# Side-chain substitutions in a minibinder against TusB

The target is the sulfurtransferase complex subunit TusB from Acinetobacter: MSTLFLIQSDFAATPHILNKLQSLYMQDDFIILMGEAVQFITDAFLQTLNKIYLLETDCDTLMNLDIKNIEIIQYQDFAKLCIQHTRCISLK

The starting binder has 78 residues: MKEEIIEVLKAFLEKAKNGESFDELLIEYRRRYGDDEEISENSLYFILDMIEELAETGMPYEEKAKELEKAIEAAENA

Predicted structure:
Amino acid sequence: MSTLFLIQSDFAATPHILNKLQSLYMQDDFIILMGEAVQFITDAFLQTLNKIYLLETDCDTLMNLDIKNIEIIQYQDFAKLCIQHTRCISLK
Amino acid sequence: MKEEIIEVLKAFLEKAKNGESFDELLIEYRRRYGDDEEISENSLYFILDMIEELAETGMPYEEKAKELEKAIEAAENA
């Protein structure tokens, strides 16, 4: 069973939240980044992961970044992910 | 949980169709479901977080409604 993590902490809190995520994350867990937290996509821990989900509306703020481990999703995909995972953890 | 998620999405769809703010309904759902923890294990809270994100976009209510309609269809078919 895999966990779906949602990270949408504000800019100042996100480094701490990412440290907490690192302590909870298990192989094959899923991560959605939203809001101001998206600015931390280049974080060293996040870049070790196979895939991180971003909402389409959030990636315009990251113009011209060449990041290879992200998957752009729409709100409909978000809703589907929430239904498909029995354990969803929001870190704030 | 699927049925609850769809009900919530439909409630916000009606707000968007009427050009009404999501704010009061978001507050009511968060109070009704009573989660003030740093860690939430209920996917309903994820849907509320998604809706809050949608509310903070600059997109017109008509576009917000289209997004909610797509999300409802995806949830019904999931």

In the starting model, binder helix 3 lay across a largely hydrophobic target surface that included L4, L6, F78, C82 and C88. A short binder strand paired with the target's backbone at S90, while helices 1 and 4 reached target I83, and helix 4 also met Y75 and Q76.

All structures and binding effects described here were computed, not measured. Each design was compared with its parent, the best design up to that point.

## I to E at position 39, Y to V at position 45

With I to E at position 39 and Y to V at position 45, computed binding went up. In the binder's strand, I39 had only grazed target I89, S90 and L91, whereas E39 rested against I89. Neither residue at position 45, in helix 3, made a lasting contact. The closer strand contact may have helped, but the substitutions were not tested separately. Both were kept.

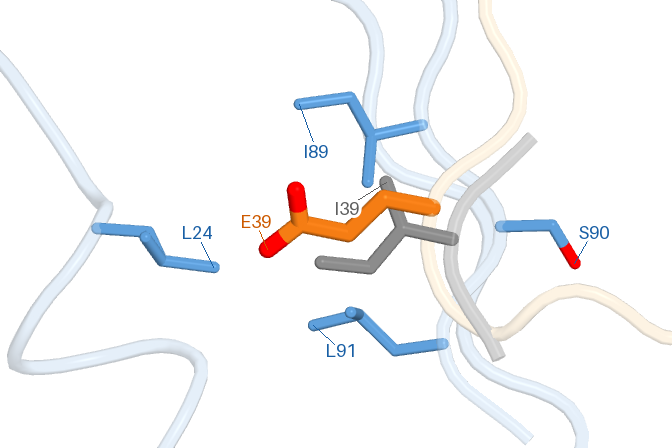
I to E at position 39 near target L24, I89, S90 and L91, with the old side chain gray, the new one orange and the target blue. Only one of the repeated predictions is pictured each time, with dashes for its possible hydrogen bonds; the discussion ignores those that don't recur across predictions.

## E to D at position 39, F to I at position 46

Combining E to D at position 39 with F to I at position 46 left predicted binding about level. The shorter D39 lost target I89. In helix 3, I46 retained target L6, F78, C82, C88 and S90 but gave up L4, F5 and I89, while binder D49 gained a hydrogen bond to target S90. Gains and losses may have cancelled, and the parent stayed.

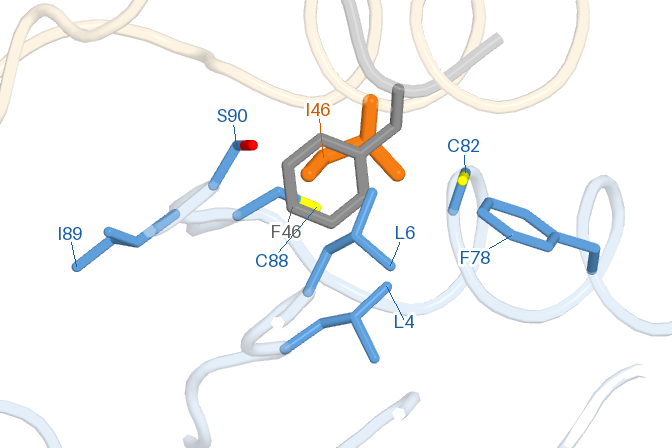
F to I at position 46, with target L4, L6, F78, C82, C88, I89 and S90.

## I to V at position 5, S to A at position 43

I to V at position 5 and S to A at position 43 made little difference to computed binding. Binder V5 met target I83 as I5 had, and A43 kept target C88 but lost C82. Binder E38 picked up target H16 and I17 without an evident net benefit. Neither substitution was adopted.

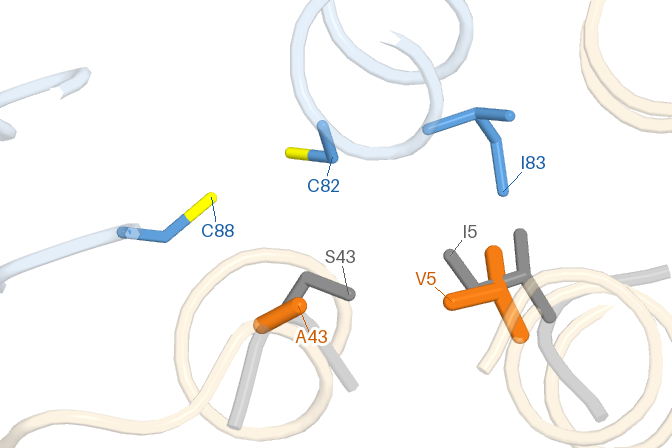
S to A at position 43 and I to V at position 5, beside target C82, I83 and C88.

## F to L at position 46

F to L at position 46 was predicted to strengthen binding. Binder L46 remained against target L4, L6, C82, C88 and S90, letting go of F5, F78 and I89, and binder D49 again formed a hydrogen bond to target S90. Leucine probably fitted this hydrophobic patch more comfortably than the bulky ring, despite touching less of it. This design became the parent.

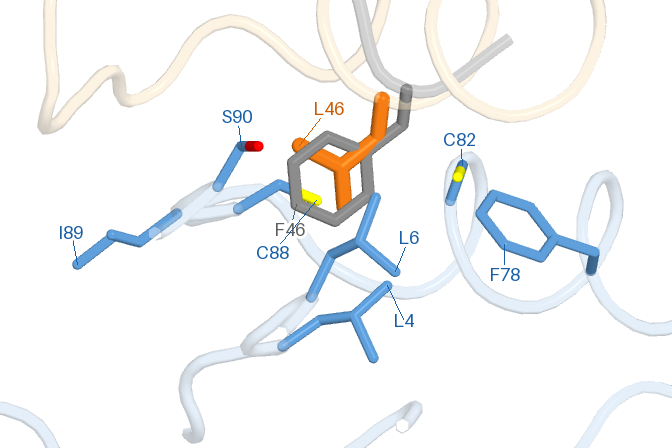
F to L at position 46 among target L4, L6, F78, C82, C88, I89 and S90.

## V to N at position 45, D to L at position 49

Computed binding went down with V to N at position 45 and D to L at position 49. Binder position 45 only brushed target S90 in either form. Binder L49 still touched target L6 and Q8, but could not replace the aspartate's hydrogen bonds to Q8 and S90 or its salt bridge with K92. Losing the carboxylate was the likelier cause, and the pair was discarded.

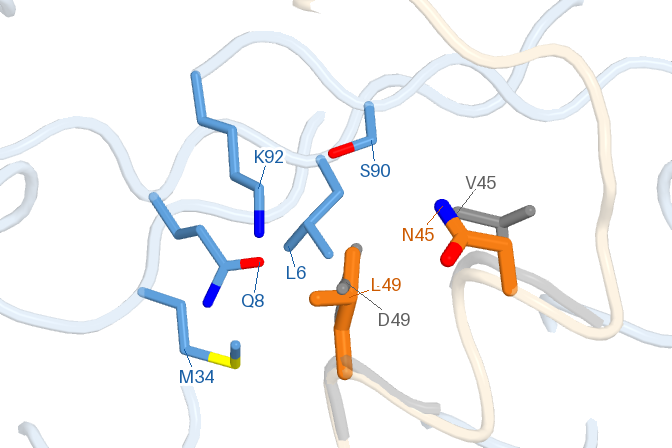
D to L at position 49 and V to N at position 45, with target L6, Q8, M34, S90 and K92.

## E to N at position 53, A to N at position 75

The design with E to N at position 53 and A to N at position 75 was predicted to bind better. Binder E53 had placed a negative charge near target D58. Neutral N53 removed that pairing, kept target M34 and formed a hydrogen bond to Y75.

In helix 4, binder A75 had scarcely reached target I83, whereas N75 lay against K80 and I83 and hydrogen-bonded to the backbone of Q76. Either substitution could explain the gain, and both were carried forward.

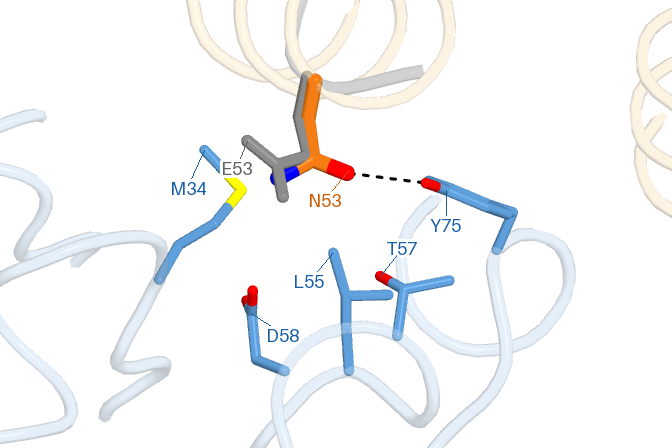
E to N at position 53, near target M34, L55, T57, D58 and Y75.

## D to A at position 35, N to V at position 75

Predicted binding held roughly steady after D to A at position 35 and N to V at position 75. Binder A35, in a loop, made a backbone hydrogen bond to target K92, which D35 had only skimmed. Binder V75 met target A79 and I83 but lost K80 and the bond to Q76, and helix 1 lost its contacts with target C82 and I83. These effects may have offset each other, and the parent was retained.

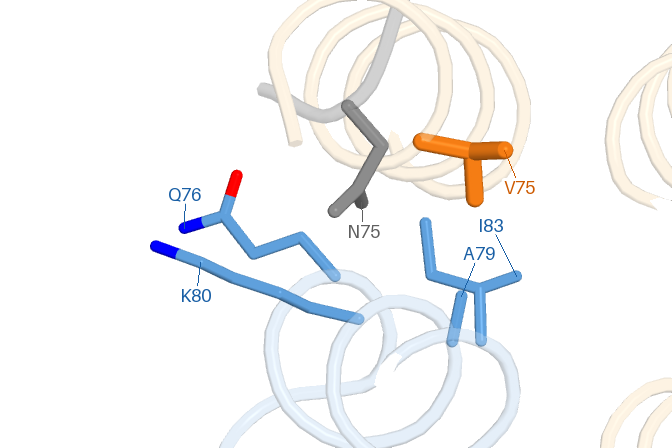
N to V at position 75, with target Q76, A79, K80 and I83.

## K to E at position 2

On its own, K to E at position 2 was predicted to weaken binding. Both side chains touched target I83, but binder I5 lost target C82, and binder N75 lost its bond to target Q76. The charge reversal may have shifted helices 1 and 4, although the contacts did not show why. K2 stayed.

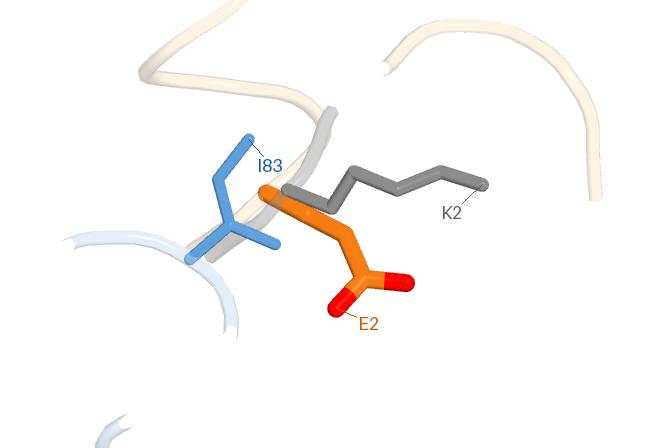
K to E at position 2 beside target I83.

## S to K at position 40

S to K at position 40 left computed binding essentially unchanged. Both residues at this binder strand position touched target C88 only lightly, suggesting that the side chain mattered little. The substitution was not kept.

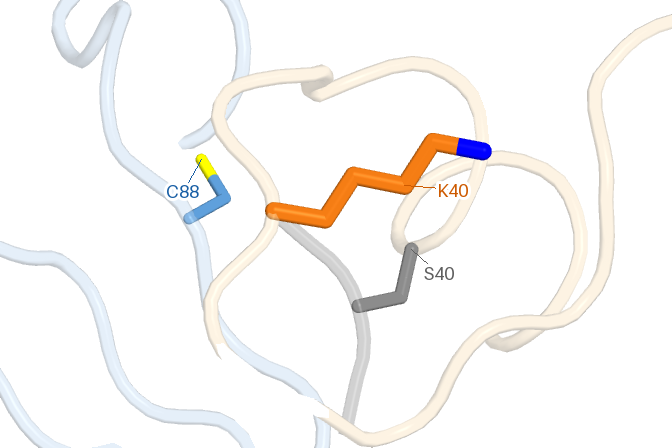
S to K at position 40 near target C88, with the old binder laid onto the new pose.

## E to Q at position 38, D to E at position 49

A design with E to Q at position 38 and D to E at position 49 was predicted to bind about as well as the parent. Binder Q38 gave up the salt bridge with target K20. Binder E49 lost the hydrogen bond to target S90 but preserved the one to Q8 and the salt bridge with K92, so a longer acid seemed acceptable here. The parent stood.

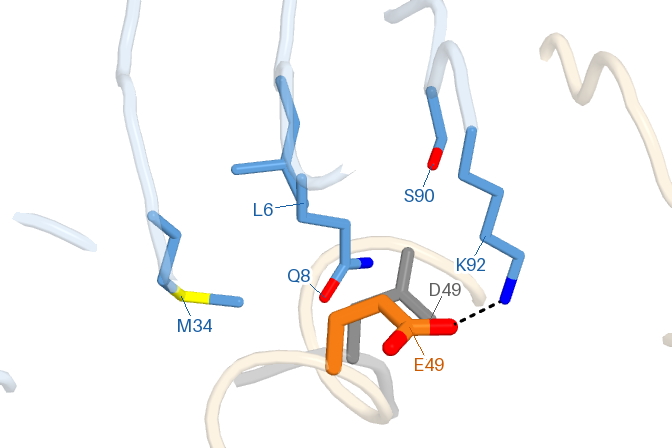
D to E at position 49, with target L6, Q8, M34, S90 and K92.

## L to A at position 9, E to D at position 39, N to L at position 75

Together, L to A at position 9, E to D at position 39 and N to L at position 75 lowered computed binding. Binder A9 lost a faint contact with target A79, and D39 again lost target I89. Like valine earlier, binder L75 met target A79 and I83 without bonding to Q76, and helix 1 lost C82 and I83. Several small losses may have added up, and none of the substitutions was retained.

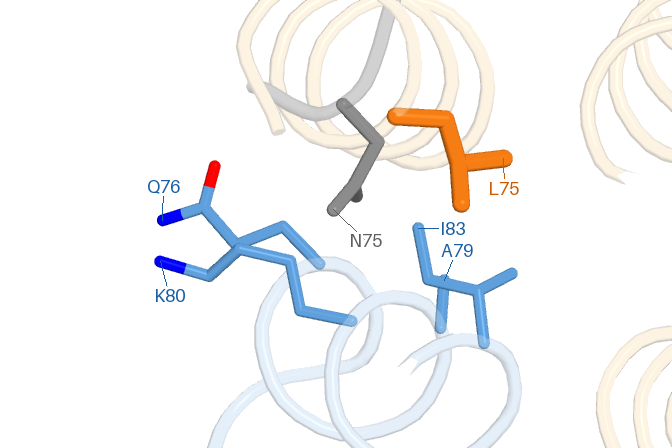
N to L at position 75, beside target Q76, A79, K80 and I83.

## K to H at position 2, E to D at position 37, D to L at position 49

With K to H at position 2, E to D at position 37 and D to L at position 49, the design was predicted to bind far worse. It could not be placed reliably on the target, so its contacts were unknown. Binder E37 had made no lasting contact, leaving the loss of K2 beside target I83 and of the D49 carboxylate as plausible causes. The design was dropped.

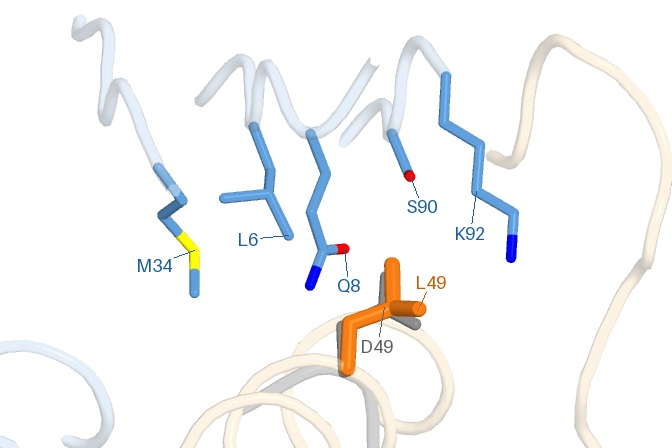
D to L at position 49, shown with target L6, Q8, M34, S90 and K92.

## A to G at position 71, N to H at position 75

A to G at position 71 and N to H at position 75 sent computed binding sharply down. Binder G71 lost the alanine's contact with target Q76, and glycine may also have loosened helix 4. Binder H75 met target A79 and I83 without the Q76 bond, and helix 1 again lost its contacts. Similar losses had been tolerated with V75, so they alone did not explain the size of the drop. Neither substitution was kept.

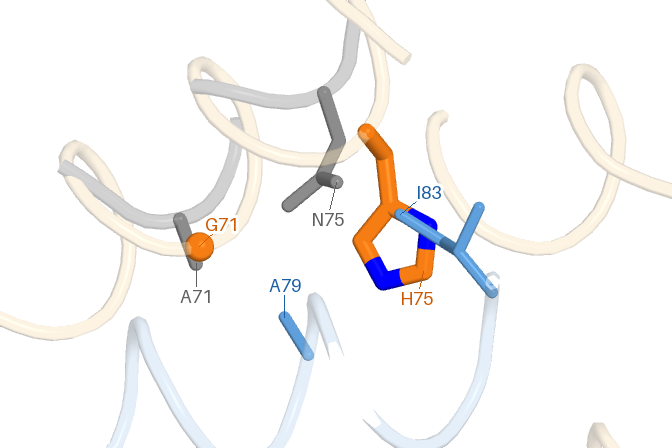
N to H at position 75 and A to G at position 71 near target A79 and I83, with the old binder laid onto the new pose.

## D to A at position 35, S to A at position 43, K to E at position 66

D to A at position 35, S to A at position 43 and K to E at position 66 raised computed binding. Binder A35 made the backbone hydrogen bond to target K92, and A43 kept target C88 while releasing C82. Position 66 made no lasting contact in either form. Nearby, binder E38 gained target H16 and I17, and binder E41 gained target I89.

The loop and strand may have settled more closely, but each alanine had already appeared in a design with no net gain, so no single substitution could be credited. All three entered the parent.

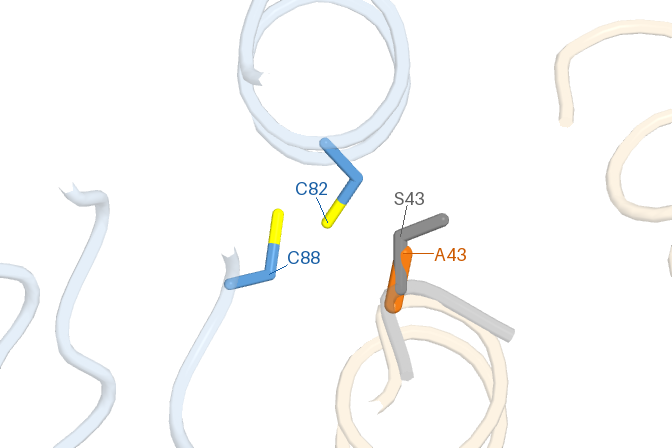
S to A at position 43, with target C82 and C88.

## L to F at position 46

L to F at position 46 was predicted to weaken binding greatly. The ring regained target F5 and F78, but binder E38 lost target H16 and I17, and binder E41 lost target R87. The extra bulk probably disturbed the neighboring loop and strand. This agreed with the earlier comparison of these residues, and L46 stayed.

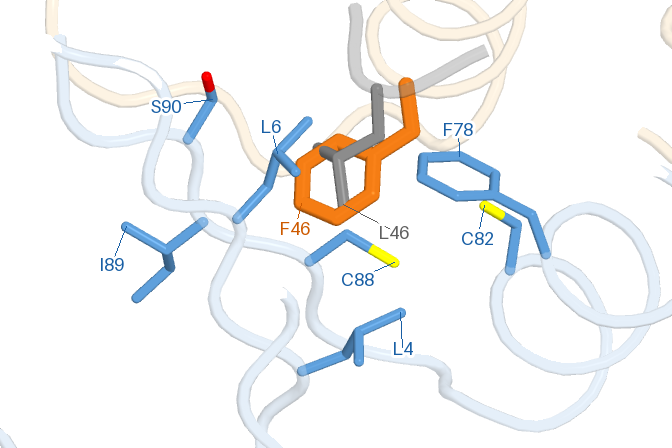
L to F at position 46 among target L4, L6, F78, C82, C88, I89 and S90.

## E to R at position 38, E to L at position 41, A to I at position 43

Computed binding fell steeply with E to R at position 38, E to L at position 41 and A to I at position 43. No dependable arrangement of the complex emerged. In the parent, binder E38 had hydrogen-bonded to target H16, E41 had formed a salt bridge with target R87, and A43 had sat against target C88. Removing acids beside basic target residues and crowding C88 could both have contributed. The parent was kept.

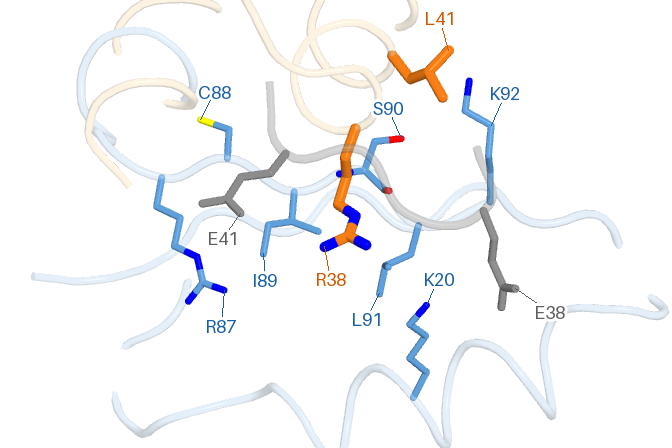
E to R at position 38 and E to L at position 41 near target K20 and R87 through K92, with the variant laid onto the earlier design's pose.

## I to F at position 5, N to R at position 42, I to L at position 47

The design carrying I to F at position 5, N to R at position 42 and I to L at position 47 was predicted to bind much worse. Its position on the target was uncertain. Binder I5 and I47 had together covered target A79, C82 and I83, and binder N42 had made a backbone hydrogen bond to target C88. Larger or differently branched side chains may have spoiled that fit, and the design was set aside.

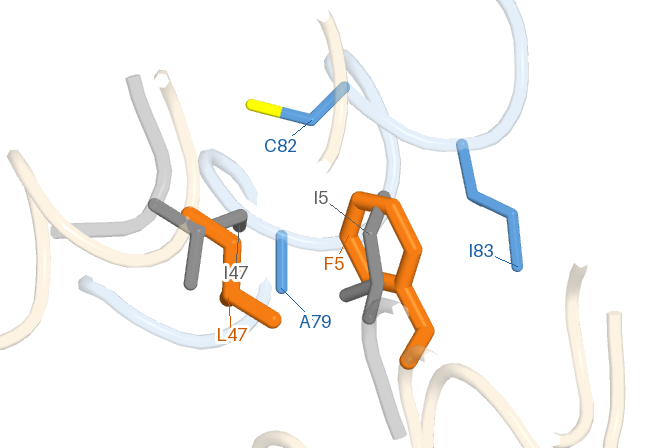
I to F at position 5 and I to L at position 47, with target A79, C82 and I83.

## The final design and what TusB favors

The best design overall carried A35, E39, A43, V45, L46, N53, E66 and N75. It was predicted to bind far better than the starting binder, with a confidently modelled interface.

Its sequence was: MKEEIIEVLKAFLEKAKNGESFDELLIEYRRRYGADEEESENALVLILDMIENLAETGMPYEEKAEELEKAIEANENA

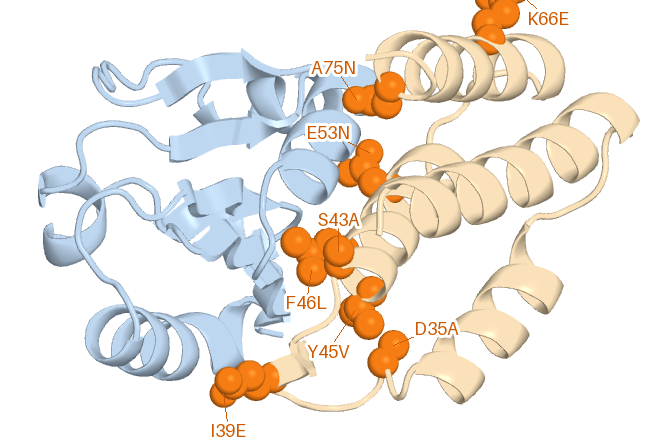
The final complex, with the target pale blue, the binder pale orange and side chains that differ from the start as orange spheres.

The predictions favored a hydrophobic center of moderate bulk. The clearest preference was for L over F at binder position 46, against target L4, L6, C82 and C88. Around it sat binder A43, I47 and M50, with I5 and K2 beside target I83.

At the edge, the predictions favored an acid at binder position 49, facing target Q8 and K92. Binder S40 and N42 paired with the target's backbone, while E39 and E41 faced target K20 and R87. Neutral, polar N53 near target D58 and Y75, and N75 against target Q76, were favored as a pair.

The predictions argued most directly against F at binder position 46 and E at position 2. On the weaker evidence of combined substitutions, they also discouraged L at position 49, G71 with H75, and replacing E38 and E41 while enlarging A43.